Student: The target is a Psychrobacter protein of the surface-adhesin E family, possibly one domain of it: MKKLAILAVAGLMSVTASAKNWALISQTSKADFYIDLDSIDFSGRYPQAFIKYAYNQVRMPAADGIKFNEAVVLHQFDCKSRPMRLKSLSVLYKLNGVVAYHVSSPDDWIIYYLGTASEDITKFICSY

The starting minibinder is: MAVFDRLSPKMQRKVRRLARRNGVSPEDLAEFLLRRAAEGRLTREQFEEFRRRHGSSGPPPEISPELLEALLYLMVFYFLFFQPRR

Modelled complex:
């Protein structure tokens, strides 16, 4: 089907174009937190999603070193534990959309803390 | 509750190792690093002053890759767990 093949290519490009769908889910005085709705994955034992931390100013952990104003974190969530908990699997640090640094060192499970972005993010995913 | 006690076990091990290498307590180092993460910056001068004030007598080291990665993690951790949401 020649028209179907064209539609399939257009469909793939359309899906790719909408593969990132950042929704604001938490705010603090120093950062906004977004979830990529298209990244939410319930297929494994623990749900996971990309969370974008958009900092209100450039961060520079060492002089003349890495600069970033954004972090994209792959989080996993344990929605069955009480209290619910999350962990970081990796962090991608960006400056104005350009990758500046990457950490692929999974951390441990941490229960969310009331009144913080960790509460908003965990509850959003676990009620999705 | 102290900053150190709120870190993950993996991060506590990292901070203990770094604290040992720098001749400071892990509690003091955790508080220092979290404060730097909140401010978004660590300078050599700040690290030297911290070490001097907290009893270190060794030569001042460069900011090591391990220390940098601990600080980068804490710049995620601080905003996730320590900063109040609106």
């Amino acid at each position: 089907m020649k028209k179907l093949a064209i539609l399939a290519v257009a469909g793939l490009m359309s899906v790719t174009a909408s593969a990132k769908n950042w929704a604001l889910i938490s705010q603090t005085s120093k950062a906004d937190f977004y979830i990529d709705l298209d990244s939410i994955d319930f297929s494994g034992r623990y749900p996971q999603a990309f969370i974008k931390y958009a900092y209100n100013q450039v961060r520079m952990p060492a002089a003349d070193g890495i600069k970033f104003n954004e972090a994209v974190v792959l989080h996993q969530f344990d929605c069955k534990s009480r209290p619910m908990r999350l962990k970081s699997l990796s962090v991608l640090y960006k400056l104005n959309g350009v990758v500046a640094y990457h950490v692929s060192s999974p951390d441990d499970w941490i229960i969310y803390y009331l009144g913080t972005a960790s509460e908003d993010i965990t509850k959003f995913i676990c009620s999705y | 509750m102290a900053v150190f006690d709120r870190l993950s076990p993996k991060m506590q091990r990292k901070v203990r190792r770094l604290a040992r290498r720098n001749g400071v307590s892990p509690e003091d180092l955790a508080e220092f690093l979290l404060r730097r993460a909140a401010e978004g910056r660590l300078t050599r001068e700040q690290f030297e002053e911290f070490r001097r004030r907290h009893g270190s007598s060794g030569p001042p080291p460069e900011i090591s890759p391990e220390l940098l990665e601990a600080l980068l993690y804490l710049m995620v951790f601080y905003f996730l767990f320590f900063q109040p949401r609106r």

Tutor: All structures and binding outcomes here are computed, and none has been measured experimentally.

Student: How do the binder mutations E69A, Q83I and R85K change binding? E69 hydrogen-bonds to target Y101, Q83 to target T28 and S29, and R85 forms salt bridges with target E119 and D120.

Tutor: They sharply erode predicted binding, so the starting design remains our reference. K85 keeps the salt bridges, but A69 and I83 cannot make side-chain hydrogen bonds. Losing those probably contributes, though the mutations aren't separated.

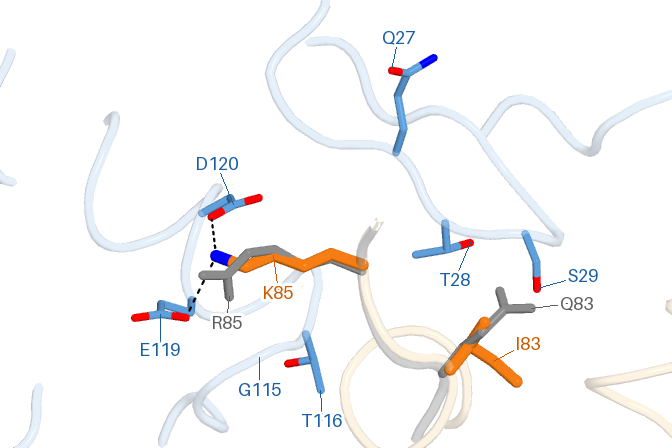
R85K and Q83I near target T28, S29, E119 and D120, with old side chains gray, new ones orange and target residues blue. Here and below, any dashes link polar atoms that lie close in one sampled model; only those that persist from model to model count as bonds in the text.

Student: Does the L42W, V76W mutant retain less affinity than the reference? L42 makes a backbone hydrogen bond with target P61, and V76, in the binder's fourth helix, sits against target Y53, V73, V91 and Y93.

Tutor: Yes, it is predicted to retain less. W42 lies against target P61 and A62, while W76 leaves V73 and Y93 for H75 and S88. Tryptophan may be too bulky for the valine's site.

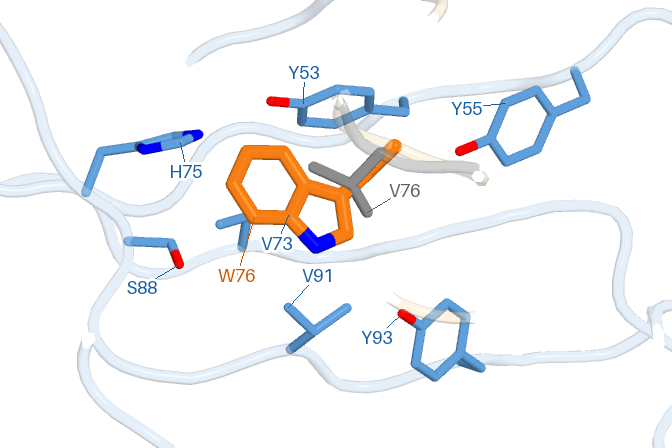
V76W among target Y53, V73, H75, S88 and Y93.

Student: Do A37Q, E69W and R86S damage binding? A37 grazes target R59, E69 bonds to target Y101, and R86 lies along target Q27 and T28.

Tutor: They do; modelled binding suffers. Q37 gains a backbone bond to R59, but W69 leaves Y101 for target V103, and S86 stops packing against Q27. Either loss could matter.

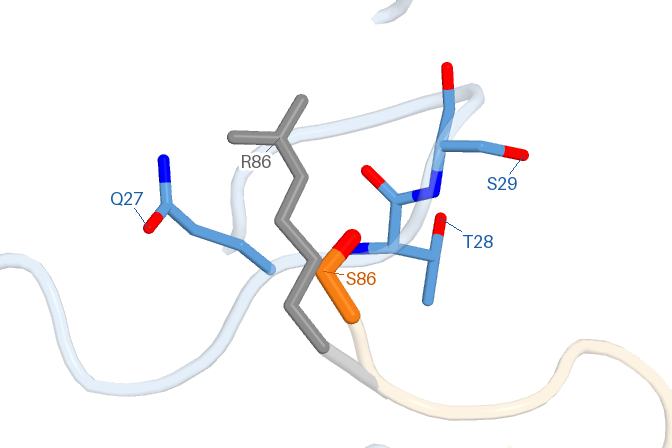
R86S beside target Q27, T28 and S29.

Student: What do S8I and R85H do? S8 hydrogen-bonds to target D107, and R85 pairs with the target's acidic E119 and D120.

Tutor: Predicted binding falls steeply, and no reliable bound arrangement emerges. I can only infer why: isoleucine has no hydroxyl, and histidine is shorter than arginine and mostly uncharged.

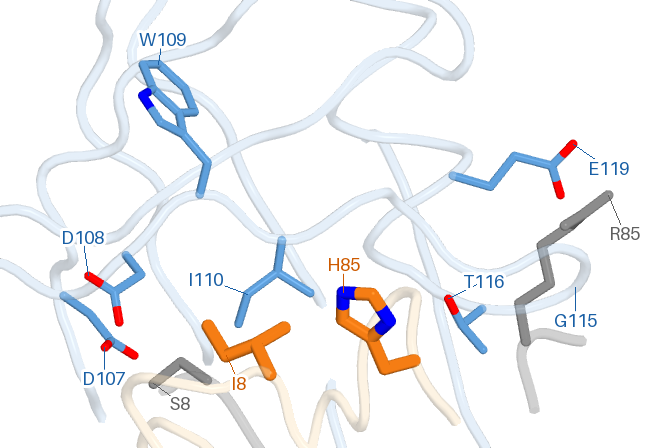
R85H and S8I laid onto the reference's pose, near target D107, D108 and E119.

Student: Is affinity lower with F79Y and Q83R? F79 touches target K30, A31, F33, Y55 and R59, while Q83 bonds to target T28 and S29.

Tutor: Yes, the predicted affinity is lower. Y79 adds a hydrogen bond to R59, but R83 loses the T28 bond and its contact with K30. A positive charge may be unwelcome near that lysine.

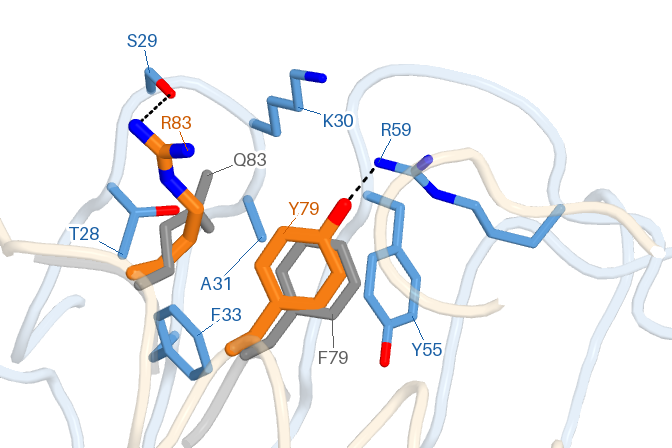
F79Y and Q83R near target T28, S29, K30 and R59.

Student: Do P9D, L71E and R85K hurt? P9 rests on target D108, L71 on target P61, and R85 bridges to target E119 and D120.

Tutor: They don't; computed binding is stable, and the reference stays. D9 sits near the like-charged D108, E71 still touches P61, and K85 keeps the D120 bridge. Lysine seems acceptable, which points to E69A or Q83I in the first mutant.

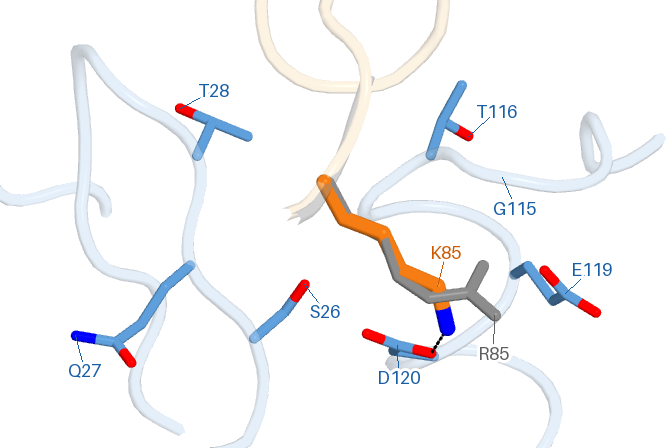
R85K near target G115, T116, E119 and D120.

Student: How do V76I, F79A and F81H affect binding? V76 lies in the patch around target Y53 and Y93, F79 spans target K30 to R59, and F81 touches target L86, I110 and S118.

Tutor: They boost predicted binding, and this mutant becomes the reference. I76 keeps the valine's partners, and A79 sits against target F33, Y53 and Y55. H81 hydrogen-bonds to S118 and touches target Y113. Less bulk at 79 and a polar ring at 81 may seat the helix better, but neither is tested alone.

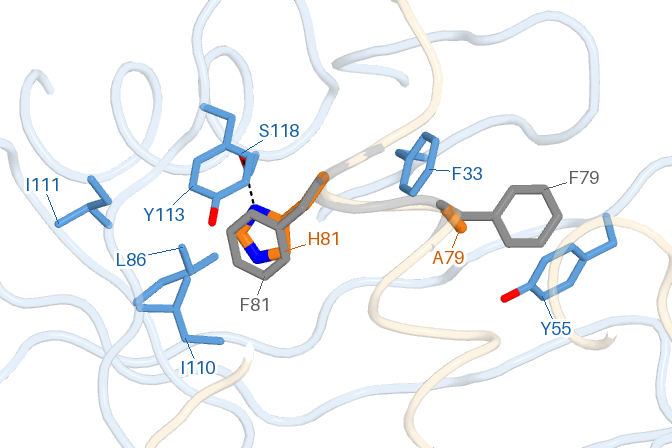
F81H and F79A near target F33, Y55, Y113 and S118.

Student: Does the R6F, P84V mutant retain less affinity? In the new reference, R6 hydrogen-bonds to target Y113, and P84 only brushes target T28 and G115.

Tutor: No, it is expected to retain about the same, so neither mutation is kept. F6 still packs against Y113 and V84 stays peripheral, suggesting that the arginine's bond is dispensable.

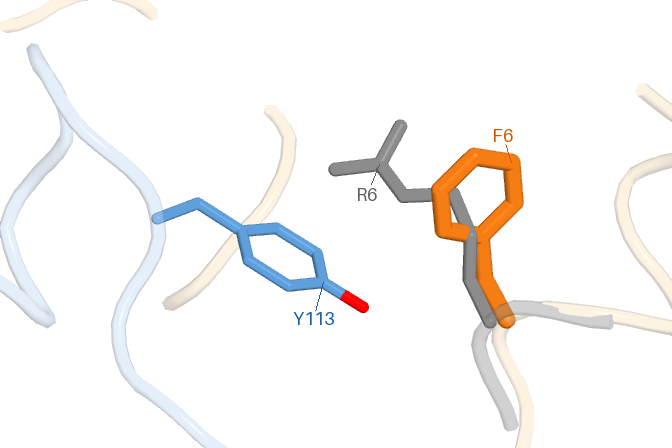
R6F beside target Y113.

Student: Do I76A, H81F and Q83F damage binding? I76 contacts target Y53, V73, V91 and Y93, H81 bonds to target S118, and Q83 to target T28.

Tutor: They do; predicted binding suffers. Of those partners, A76 keeps only Y93, and neither phenylalanine can make the old hydrogen bond. Thinner packing and lost polar contacts are both plausible causes.

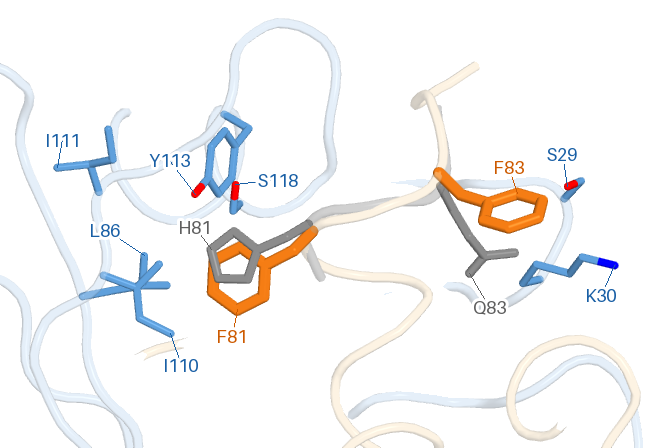
H81F and Q83F near target S29, K30, I110 and S118.

Student: What about P9E, L80K and R85Q? P9 touches target D108, L80 nestles among target Y53, L86, A117 and S118, and R85 pairs with target E119 and D120.

Tutor: They erode predicted binding severely, leaving no trustworthy pose. Presumably K80 brings charge into a largely hydrophobic site, while Q85 cannot form salt bridges. An acid at 9 was tolerated earlier, making it a less likely cause.

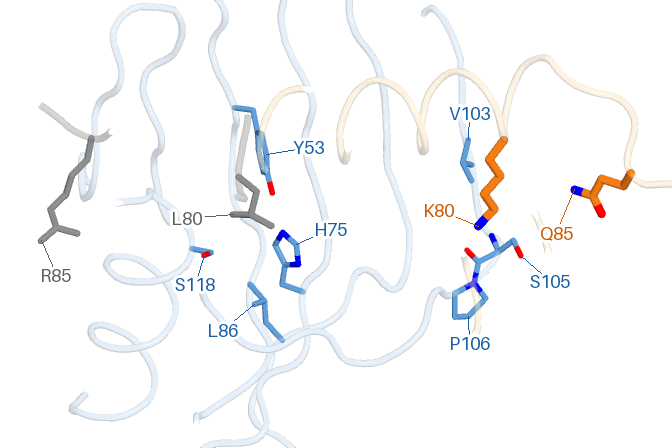
L80K and R85Q laid onto the reference's pose, with target Y53, H75, L86 and S118.

Student: Is affinity lower with L80A and Q83E? Besides its packing, L80 bonds through its backbone to target T116 and S118. Q83 contacts target T28 and K30.

Tutor: No, modelled affinity is about the same, and the reference stands. A80 keeps those backbone bonds and touches target Y53, so the full leucine seems unnecessary. E83, similar in length to glutamine, bonds to T28 and target S29.

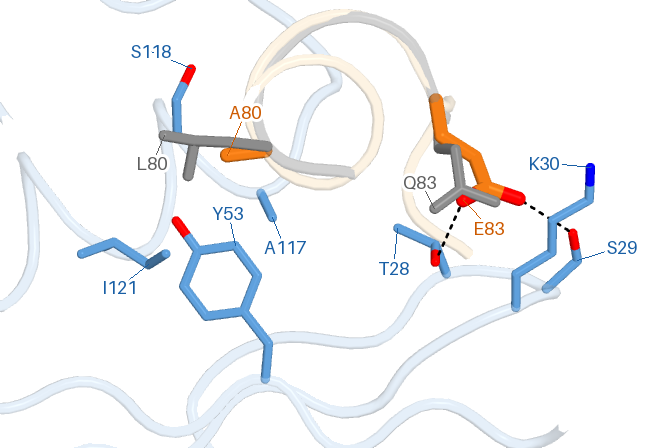
L80A and Q83E near target T28, S29, Y53 and S118.

Student: Do S8N, P9L and L72E harm binding? S8 bonds to target D107, P9 touches target D108, and L72 lies among target P61, F68, Y93 and Y101.

Tutor: They do; computed binding weakens. N8 keeps the D107 bond and L9 hardly reaches D108, while E72 loses all three aromatic partners. A carboxylate probably suits that site poorly, though it isn't tested alone.

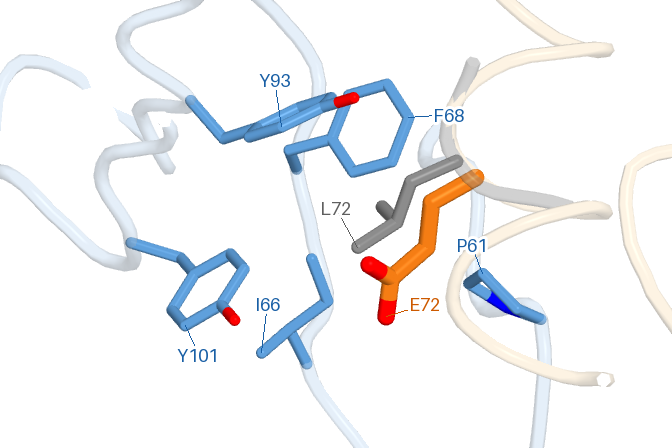
L72E near target P61, I66, F68, Y93 and Y101.

Student: How do E39D and H81E change things? E39 skims target R59, and H81 touches target I110 and Y113 while bonding to S118.

Tutor: They leave predicted binding about as it is, and aren't carried forward. D39 remains marginal. E81 bonds to S118 and the backbone of Y113, suggesting that hydrogen bonding here can stand in for a ring.

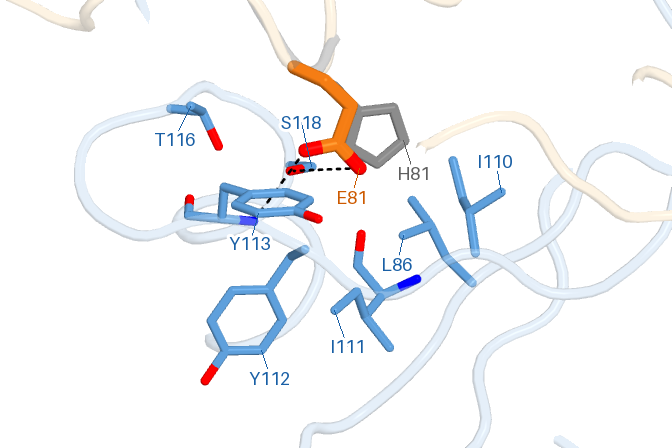
H81E near target I110, Y113 and S118.

Student: Does the L42F, I76V, L80A mutant retain less affinity? L42 bonds to the backbone of target P61, and I76 and L80 flank target Y53.

Tutor: No, about the same is predicted, so the reference holds. F42 shifts its backbone bond to target M60, V76 touches Y53 and target Y93, and A80 keeps its backbone bonds. These hydrophobic replacements appear to be accommodated.

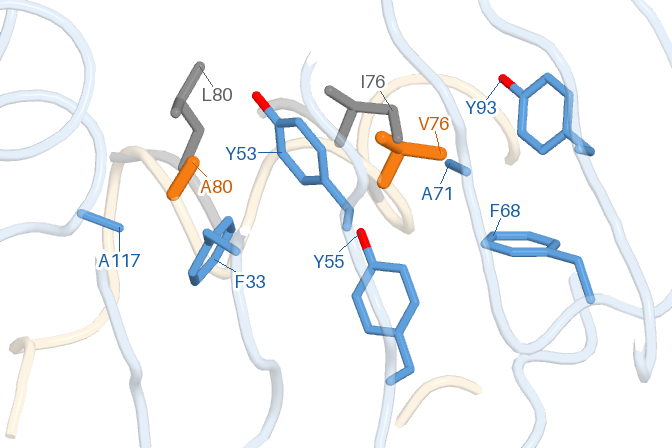
L80A and I76V near target F33, Y53, Y55 and Y93.

Student: Do L71M and I76V damage binding? L71 rests against target P61, and I76 against target Y53, V73, V91 and Y93.

Tutor: They don't; predicted binding improves, making this the reference. M71 still touches P61, and V76 packs against Y53 and Y93. Nearby, binder L68 gains target I66 and binder M75 gains target R59. Flexible methionine may help this region settle, but the contacts don't clearly explain the gain.

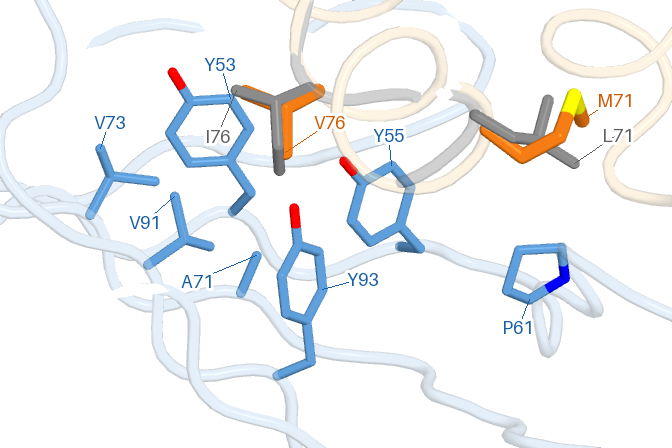
I76V and L71M near target Y53, P61 and Y93.

Student: What do L80A and R85K do to this reference? L80 contacts target Y53, L86, A117 and S118, and R85 bridges to target E119 and D120.

Tutor: They leave modelled binding essentially unchanged, and neither is kept. A80 preserves the backbone bonds and K85 the salt bridges, which probably matter more than the exact side chains.

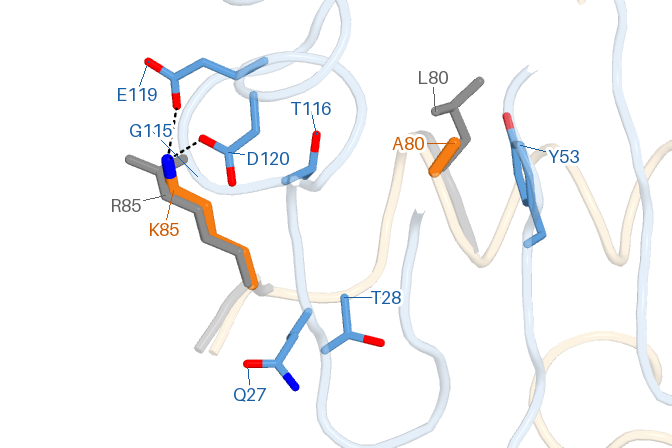
R85K and L80A near target Y53, T116, E119 and D120.

Student: Is affinity lower with L80A and Q83D? L80 lies against target Y53 and L86, and Q83 reaches target T28, S29 and K30.

Tutor: Yes, it is predicted to be lower. A80 still touches Y53, but D83 keeps only T28. Since L80A has been tolerated repeatedly, including alongside Q83E, aspartate's shorter reach is the likelier cause.

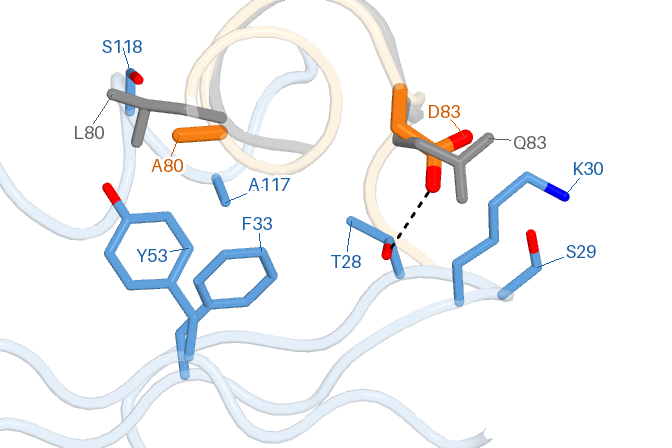
L80A and Q83D near target T28, S29, K30 and Y53.

Student: Do E39A and P65R hurt? E39 lies at the fringe of target R59, and P65 has no consistent partner.

Tutor: They don't; computed binding is stable, and the reference stays. A39 remains peripheral, and R65 adds a hydrogen bond to target Y101 without evident benefit.

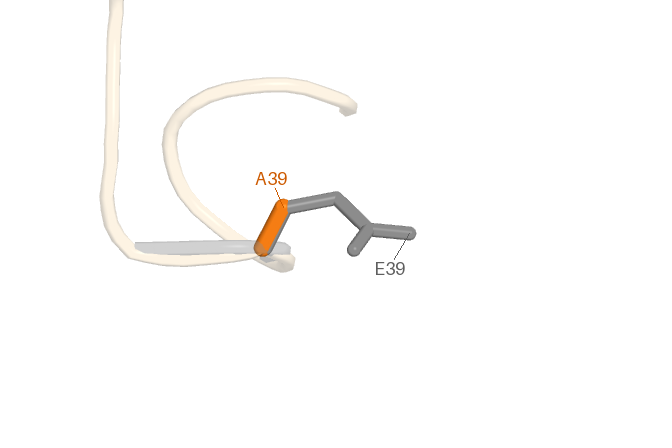
E39A, with no target residue near enough to be drawn.

Student: Which design is best overall?

Tutor: The one carrying L71M, F79A and F81H, with position 76 back to valine. It is predicted to bind better than the start, with a confidently modelled interface: MAVFDRLSPKMQRKVRRLARRNGVSPEDLAEFLLRRAAEGRLTREQFEEFRRRHGSSGPPPEISPELLEAMLYLMVFYALHFQPRR

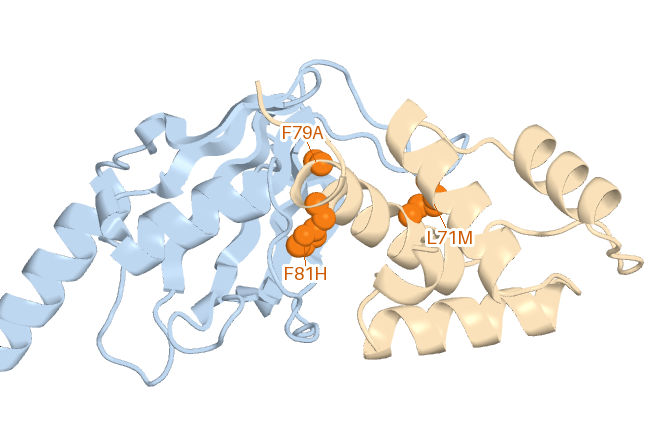
The final complex, with the target pale blue, the binder pale orange and side chains that differ from the start as orange spheres.

Student: So what does this target want from a binder?

Tutor: The predictions favor a largely hydrophobic fourth helix with polar contacts around it, though every mutant combines changes, so individual roles are inferred. On the binder, they favor leucine at 72 against target F68, Y93 and Y101, and valine or isoleucine at 76 against target Y53 and Y93. Methionine at 71 and alanine at 79 accompany the gains, and 80 accepts leucine or alanine.

Among the polar positions, they favor histidine or glutamate at 81 for target S118, glutamine or glutamate at 83 for target T28 and S29, and arginine or lysine at 85 for target E119 and D120. Binder S8 and E69 seem worth keeping for their bonds to target D107 and Y101.

The changes to avoid are those seen in mutants with weaker predicted binding: tryptophan or alanine at 76, glutamate at 72, lysine at 80, a hydrophobic, short or positive side chain at 83, and loss of the positive charge at 85.